# A nanobody against an archaeal HEPN domain-containing protein

The target is a HEPN domain-containing protein from Archaea.

Target sequence: MEFLKENAEYFERKAHEAINEKPRFVLFFVEQSLQLYVKYILARVLEDYPRTHRLRILFQELSKVDENASEFYEEYSDVMDLIEEAYITARYLGKEYSEKSAKRALEVLSRFKERFGKWLASA

Starting nanobody, numbered sequentially along the chain: QVQLAESGGGLVQPGGSLRLSCSASGGISTFFFMGWYRQAPGKQRELVASIYGLASVVTNYADSVKGRFTISRDNVEKRVYLEMNNLKPEDTAVYYCNAFSVGGDYWGQGTQVTVSS

Predicted complex (target, then binder):
Amino acid sequence: MEFLKENAEYFERKAHEAINEKPRFVLFFVEQSLQLYVKYILARVLEDYPRTHRLRILFQELSKVDENASEFYEEYSDVMDLIEEAYITARYLGKEYSEKSAKRALEVLSRFKERFGKWLASA
Amino acid sequence: QVQLAESGGGLVQPGGSLRLSCSASGGISTFFFMGWYRQAPGKQRELVASIYGLASVVTNYADSVKGRFTISRDNVEKRVYLEMNNLKPEDTAVYYCNAFSVGGDYWGQGTQVTVSS
Repeated sequence: MEFLKENAEYFERKAHEAINEKPRFVLFFVEQSLQLYVKYILARVLEDYPRTHRLRILFQELSKVDENASEFYEEYSDVMDLIEEAYITARYLGKEYSEKSAKRALEVLSRFKERFGKWLASA
Repeated sequence: QVQLAESGGGLVQPGGSLRLSCSASGGISTFFFMGWYRQAPGKQRELVASIYGLASVVTNYADSVKGRFTISRDNVEKRVYLEMNNLKPEDTAVYYCNAFSVGGDYWGQGTQVTVSS
């Protein structure tokens, strides 16, 4: 399961490196990072996770581990929709995103790590 | 209701140095992202340097300024700084301060930097 965390950290670094690139790269890397961080937590605590890229579904499952997960998702729901969309649209369709959307995505990733960091620490 | 004010621009010779400062006033000022952009005549505005993050702080620089410019931030004073060293004529631009969080995106009015003999 540590490979999920390692891969999430890789995509997090790529997201930060991409800030001077096109915003779609930032959003794509943030989606990959969030997806893998949540799957890591679920794999460690529940010994299973949904086989989906859908962040809404993953955060619904995360609420079984930490009740703040649903609250977090709703707090950032407009940005979460953009991030989830970028999994497909940035990779296959080349959709352009604003620089503002990229900054919002990076903030969501940072806030996620603040709120759920206790689940990401090695035992 | 947040207002940003830049200072420290001016005329300087090639190879010289300047320190830009940006102060934030009004409202709640917990910002995720603070940065400096610049716009030269006839060109698009570009991100020059940024400092962002909460627990872990990240800095980023445009390739054209790496090693010459340094961004820093003082969260207590609600300020961001850009130390510009070894200035070149191509650094001539209006420099804008930006502060951003999900709740707000704020810009200063800009300060002119001119690098000329």

Nothing here was measured at the bench: every structure and every effect on binding came from computational prediction.

## The CDR2 and CDR3 loops

The first variant, Y52Q/A55Y/F100E/V102N, was predicted to be damaging relative to the starting design, the initial incumbent. In the incumbent, CDR2 residue Y52 hydrogen-bonded to target H16 and lay against H16, I19 and L106, while A55 only grazed target E114. In CDR3, F100 rested on target K100, K103 and R104, and V102 sat against target Y76 and E107, with a backbone hydrogen bond to the latter. The variant could not be placed reliably on the target. Making three packing side chains polar may have removed too much nonpolar surface, although no single replacement could be blamed.

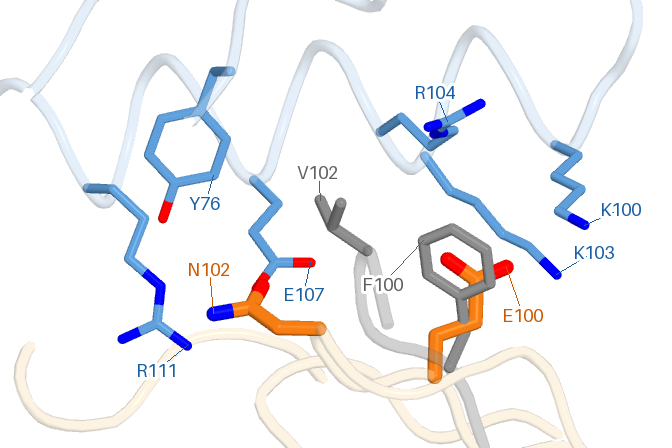
V102N and F100E laid onto the earlier pose near target Y76, K100, K103, R104, E107 and R111, with old side chains gray, new ones orange and target residues blue. Each close-up shows one of several predicted models, with close polar atoms joined by dashes; the text counts only contacts that most of the models share.

L54I/S101G/D105S gave a predicted loss. The incumbent's L54, in CDR2, leaned on target R111 and E114, whereas CDR3 residues S101 and D105 just brushed target E107 and K100, respectively. No dependable pose emerged for the variant. Isoleucine branches closer to the backbone than leucine, glycine loosens a loop, and serine lacks aspartate's charge, so any of the three could have contributed.

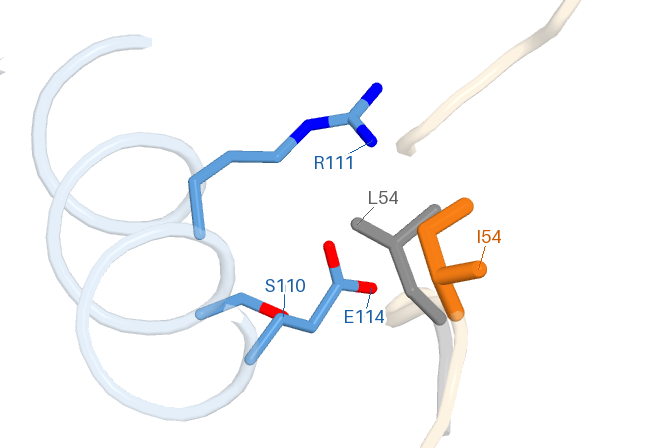
L54I beside target S110, R111 and E114.

D105E, made alone, was predicted to be damaging. It kept the negative charge and added one methylene to a binder residue that scarcely reached target K100, yet the modelled complex became uncertain. So marginal a contact did not explain the result.

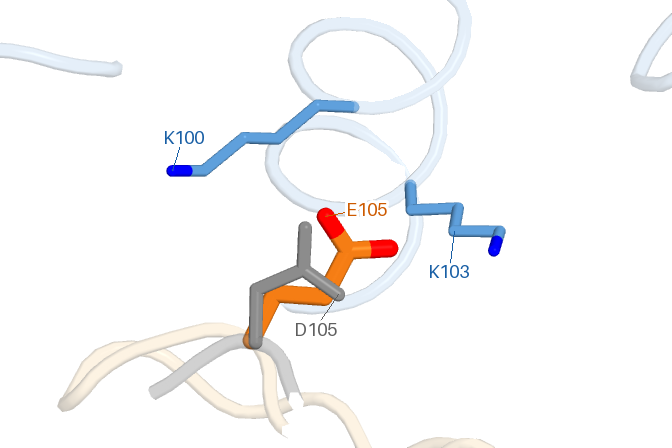
D105E with target K100 and K103.

Y52F/V58I/S101H/V102D brought a predicted gain. Lacking the hydroxyl, binder F52 lost the hydrogen bond to target H16, and its ring lay against H16, L106, E107 and S110. I58, also in CDR2, covered H16 as valine had, and H101 made only glancing contact with target E107 and R111. D102 gave up valine's packing but kept the backbone hydrogen bond to E107. Its carboxylate formed a salt bridge with target R111, at the price of sitting near the like charge of E107.

Elsewhere, binder F32 traded target L106 for R111, and binder L54 eased away from R111 and E114. The salt bridge was a plausible source of the gain, but its share could not be separated from the rest. All four replacements passed into the new incumbent.

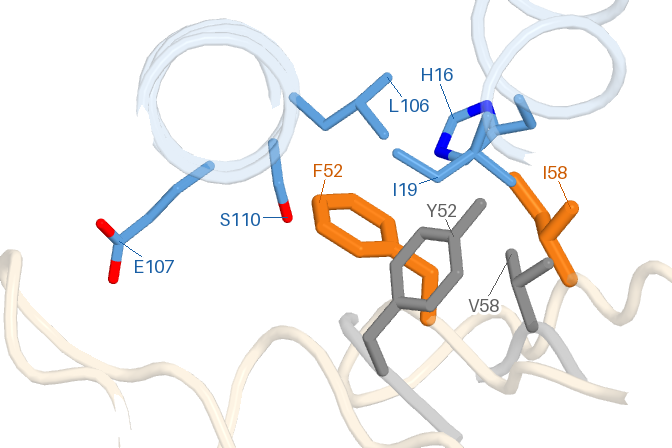
Y52F and V58I among target H16, I19, L106, E107 and S110.

## CDR1 and the edges of the interface

I28T was predicted to be advantageous and was carried forward. Neither isoleucine nor threonine at this CDR1 position made a lasting contact with the target, and the only contact change was that binder F52 drew away from target E107 and S110. Threonine keeps isoleucine's branching while being smaller and more polar, which may have suited the loop itself. The contacts offered no explanation.

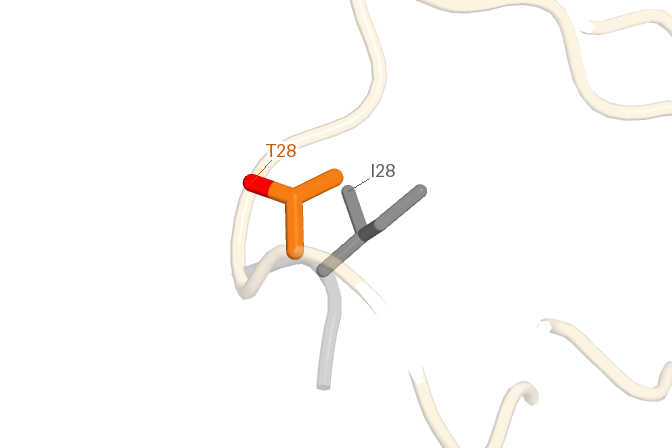
I28T, with no target residue close enough to be drawn.

Tried on this updated incumbent, D105E produced a predicted loss. Binder D105 now rested against target K100; the longer glutamate left that lysine and formed a salt bridge with target K103, while binder F100 picked up contact with target E107. A new salt bridge looks attractive, but exposed ion pairs often return little once the cost of shedding water is paid. K103 also had hydrogen-bonding partners on the starting nanobody, Y37 and N98, so another may have added little.

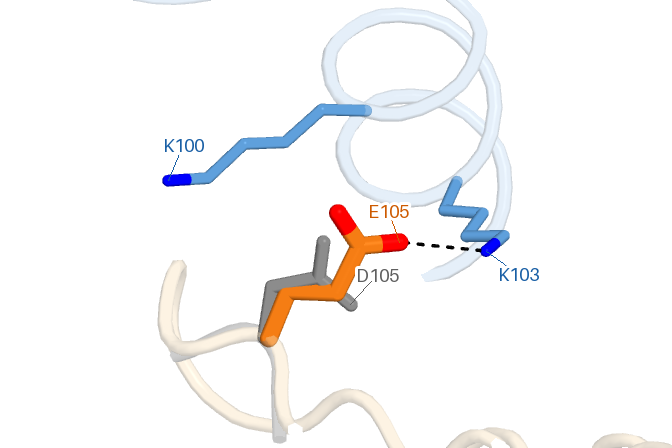
D105E alongside target K100 and K103.

The variant L54T/G104D/D105E was also predicted to be damaging. Binder L54 had been skimming target R111 and E114, and threonine kept only the faint contact with E114. Binder position 104 had no persistent partner as glycine or aspartate, and E105 again exchanged target K100 for a salt bridge with K103. Since D105E had been unfavorable alone, it might have accounted for this result, leaving the other two replacements unjudged. The incumbent stayed in place.

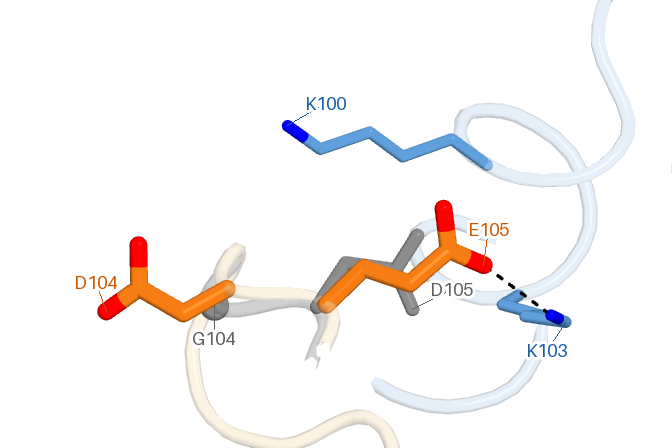
D105E and G104D near target K100 and K103.

## CDR3 along the target helix

For D102A, the prediction was a large loss. The incumbent's aspartate had supplied the salt bridge to target R111 and a backbone hydrogen bond to target E107; with alanine, no convincing binding arrangement was found. Alanine retains the backbone groups and removes the repulsion from E107, but that was evidently not enough. A lone methyl group was probably too small to engage this surface, either through charge or through packing like that of the original valine.

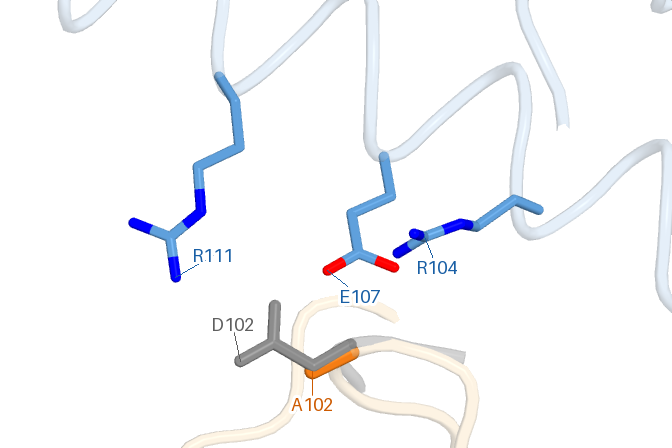
D102A with target R104, E107 and R111.

F100G was predicted to be severely damaging. The binder's phenyl ring had lain across target K100, K103 and R104, and without it the nanobody had no well-defined position. Lysine and arginine carry their charges on long hydrocarbon stems that make a good bed for an aromatic ring, and the charges themselves can interact with the ring face. Glycine offers none of this and also makes the loop more flexible.

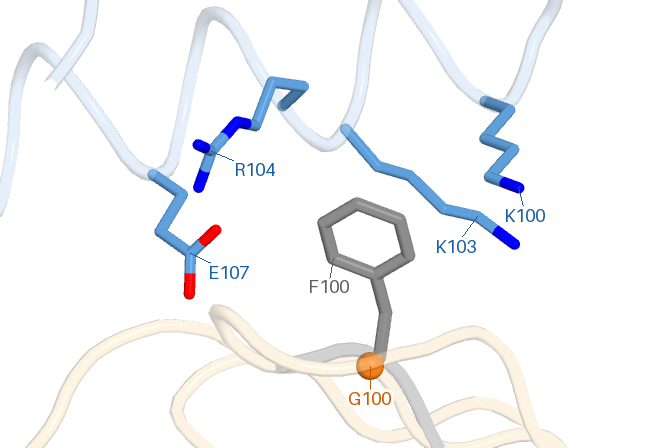
F100G laid onto the earlier pose, with target K100, K103, R104 and E107.

A large predicted loss followed S29F/V57I/F100Y/D102P. Binder S29 in CDR1 and V57 in CDR2 had no stable contacts to lose, but F100 and D102 held CDR3 against the target helix from K100 to R111. The variant's placement was too uncertain to read new contacts. Proline was a reasonable suspect, because it removes the side-chain charge, restricts the backbone and has no amide hydrogen to donate. Whether tyrosine alone could serve at binder position 100 remained open.

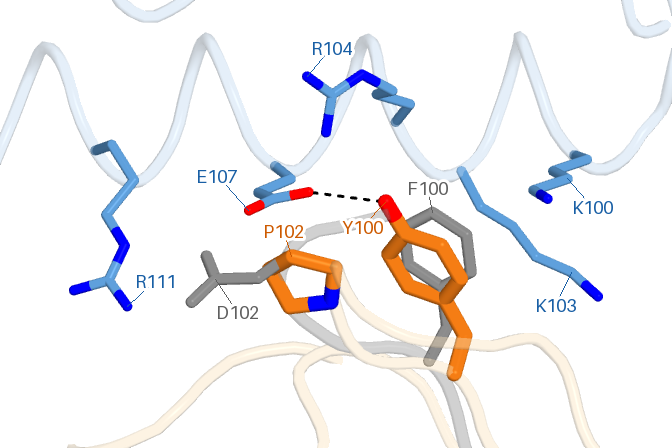
F100Y and D102P near target K100, K103, R104, E107 and R111.

D105N registered as a predicted loss. Binder D105 had lain against target K100, whereas the similarly sized but neutral asparagine merely grazed target K103. Together with the glutamate results, this suggested that both the charge and the short length of aspartate suited this spot beside the lysines.

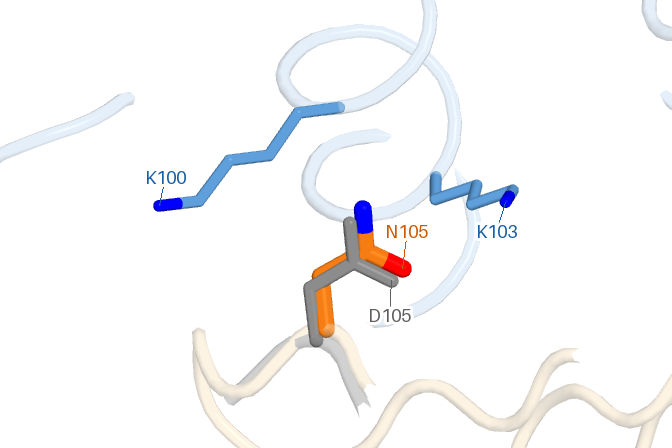
D105N next to target K100 and K103.

## The aromatic residues and their neighbors

F32M/L54V/N98D/D102H was predicted to be strongly damaging. In the incumbent, CDR1 residue F32 covered target L106, E107 and S110, L54 lightly met target R111 and E114, and CDR3 residue N98 hydrogen-bonded to target K103. D102 provided its links to E107 and R111. The variant yielded no trustworthy complex. It had exchanged a rigid ring for a flexible chain, shortened a leucine, added one negative charge and removed another, so the loss could not be assigned to any one position.

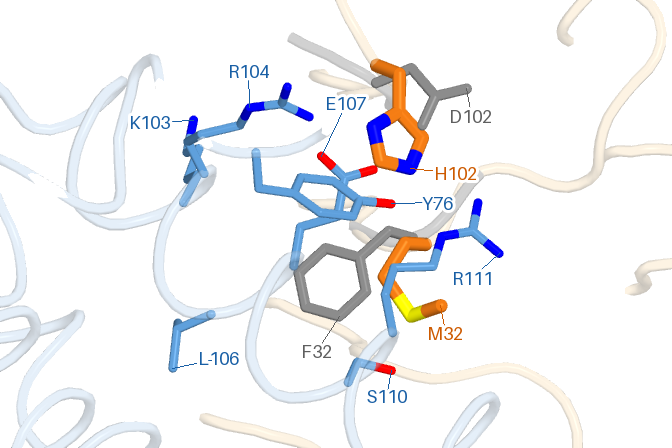
F32M and D102H laid onto the earlier pose, with target Y76, K103, R104, L106, E107, S110 and R111.

On its own, F100E led to a large predicted loss. Target K100, K103 and R104 are all positively charged, so glutamate might seem a natural partner, but the variant failed to settle into a credible pose. Read alongside F100G, this implied that the patch favored a broad ring lying over those side chains, and that an opposite charge was no substitute.

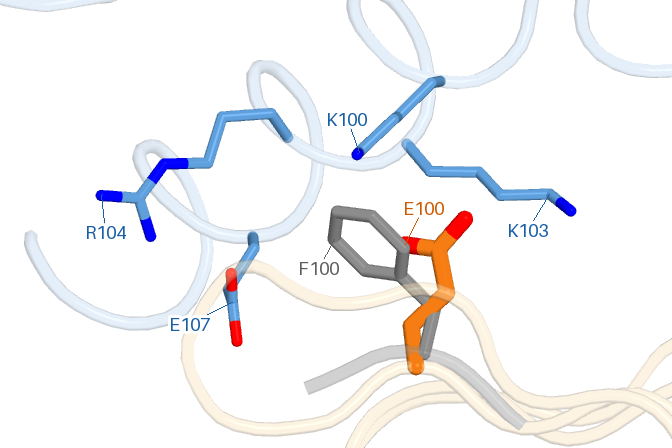
F100E laid onto the earlier pose beside target K100, K103, R104 and E107.

Replacing a CDR1 ring, in F33Q, was predicted to be highly damaging. Binder F33 had packed against target K103, and with glutamine the model could no longer position the nanobody with confidence. Glutamine can hydrogen-bond to a lysine but offers far less nonpolar surface. F33 and F100 probably cradled the stem of K103 together, which would explain why a residue with one main partner mattered so much.

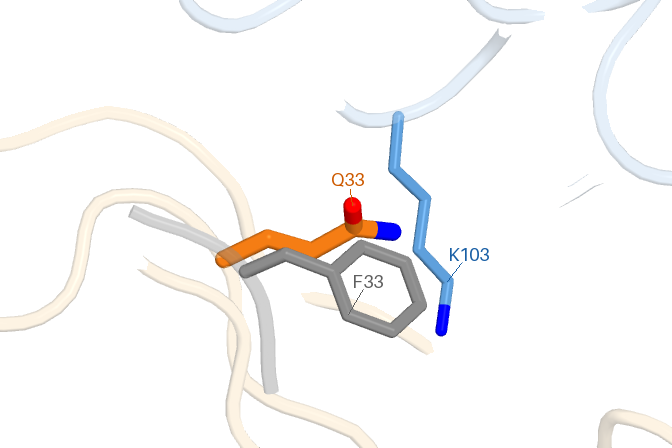
F33Q with target K103.

## The CDR2 turn and the tip of CDR3

T30N/G53D/L54T delivered a large predicted gain and became the incumbent. Binder positions 30, in CDR1, and 53, in CDR2, had no sustained target contact before or after. Position 54 shifted its light touch from target R111 and E114 to H16 and S110, and framework residue N60 came to rest on target I19. These modest changes did not account for the size of the gain, though a reshaped CDR2 may have let the nanobody sit better. L54T had also appeared in a losing combination, and none of the three was tested alone.

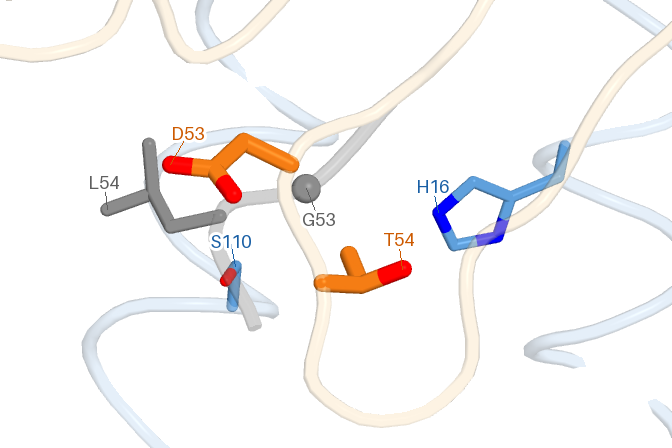
L54T and G53D near target H16 and S110, with the old binder laid onto the new pose.

D102L was predicted to be advantageous and was kept. By this point binder D102 no longer showed the salt bridge to target R111, yet it still sat close to the negative charge of target E107. Leucine preserved the backbone hydrogen bond to E107 and packed against target Y76, R104 and E107. The likely benefit was relief from repulsion combined with filling a surface that alanine would have been too short to cover.

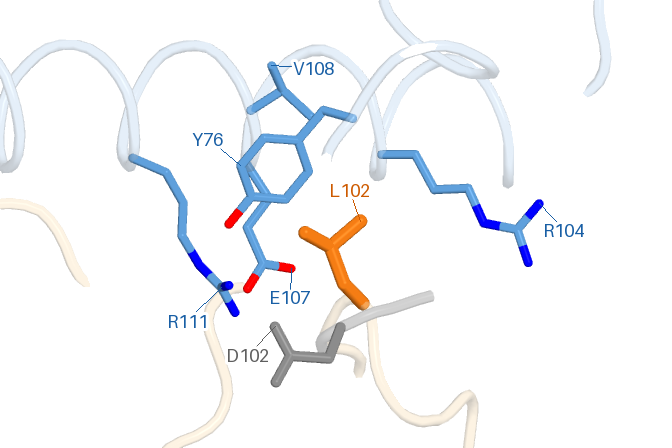
D102L among target Y76, R104, E107, V108 and R111.

## The whole interface

The best design carried I28T/T30N/Y52F/G53D/L54T/V58I/S101H/V102L relative to the start. It represented a large predicted gain, and its interface was modelled with confidence.

Final sequence: QVQLAESGGGLVQPGGSLRLSCSASGGTSNFFFMGWYRQAPGKQRELVASIFDTASVITNYADSVKGRFTISRDNVEKRVYLEMNNLKPEDTAVYYCNAFHLGGDYWGQGTQVTVSS

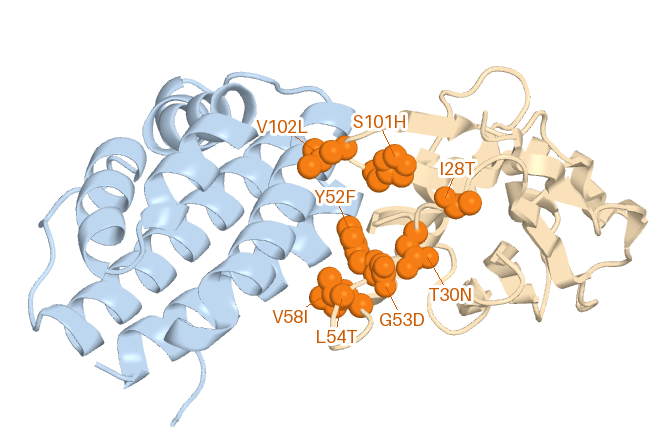
The final complex, with the target pale blue, the binder pale orange and side chains that differ from the start shown as orange spheres.

The predictions favored a binder that laid nonpolar side chains along a highly charged target helix. The clearest preferences were for phenylalanine at binder positions 33 and 100, against target K103 and, for F100, also K100 and R104. At binder position 102 they favored leucine, reaching target Y76, R104 and E107 while its backbone hydrogen-bonded to E107. Binder F32 covered target L106, E107 and S110, although it was never replaced alone.

Polar groups complemented this packing: binder Y37 hydrogen-bonded to target E99 and K103, and binder N98 to K103. On the neighboring patch, binder F52 lay against target H16, I19 and L106, and I58 against H16. Framework residues L47 and N60 both packed on target I19, with L47 hydrogen-bonding through its backbone to target N20, and N60 to the backbone of H16. These contacts described the favored pose, but their individual contributions were not isolated.

The predictions argued against glycine or glutamate at binder position 100, glutamine at 33, alanine at 102, and lengthening or neutralizing D105. They also favored changes at the margins, I28T alone and T30N/G53D/L54T as a set, for reasons the contacts left unclear. Overall, they preferred well-fitted rings and aliphatic side chains over charges added simply to match the target's lysines and arginines.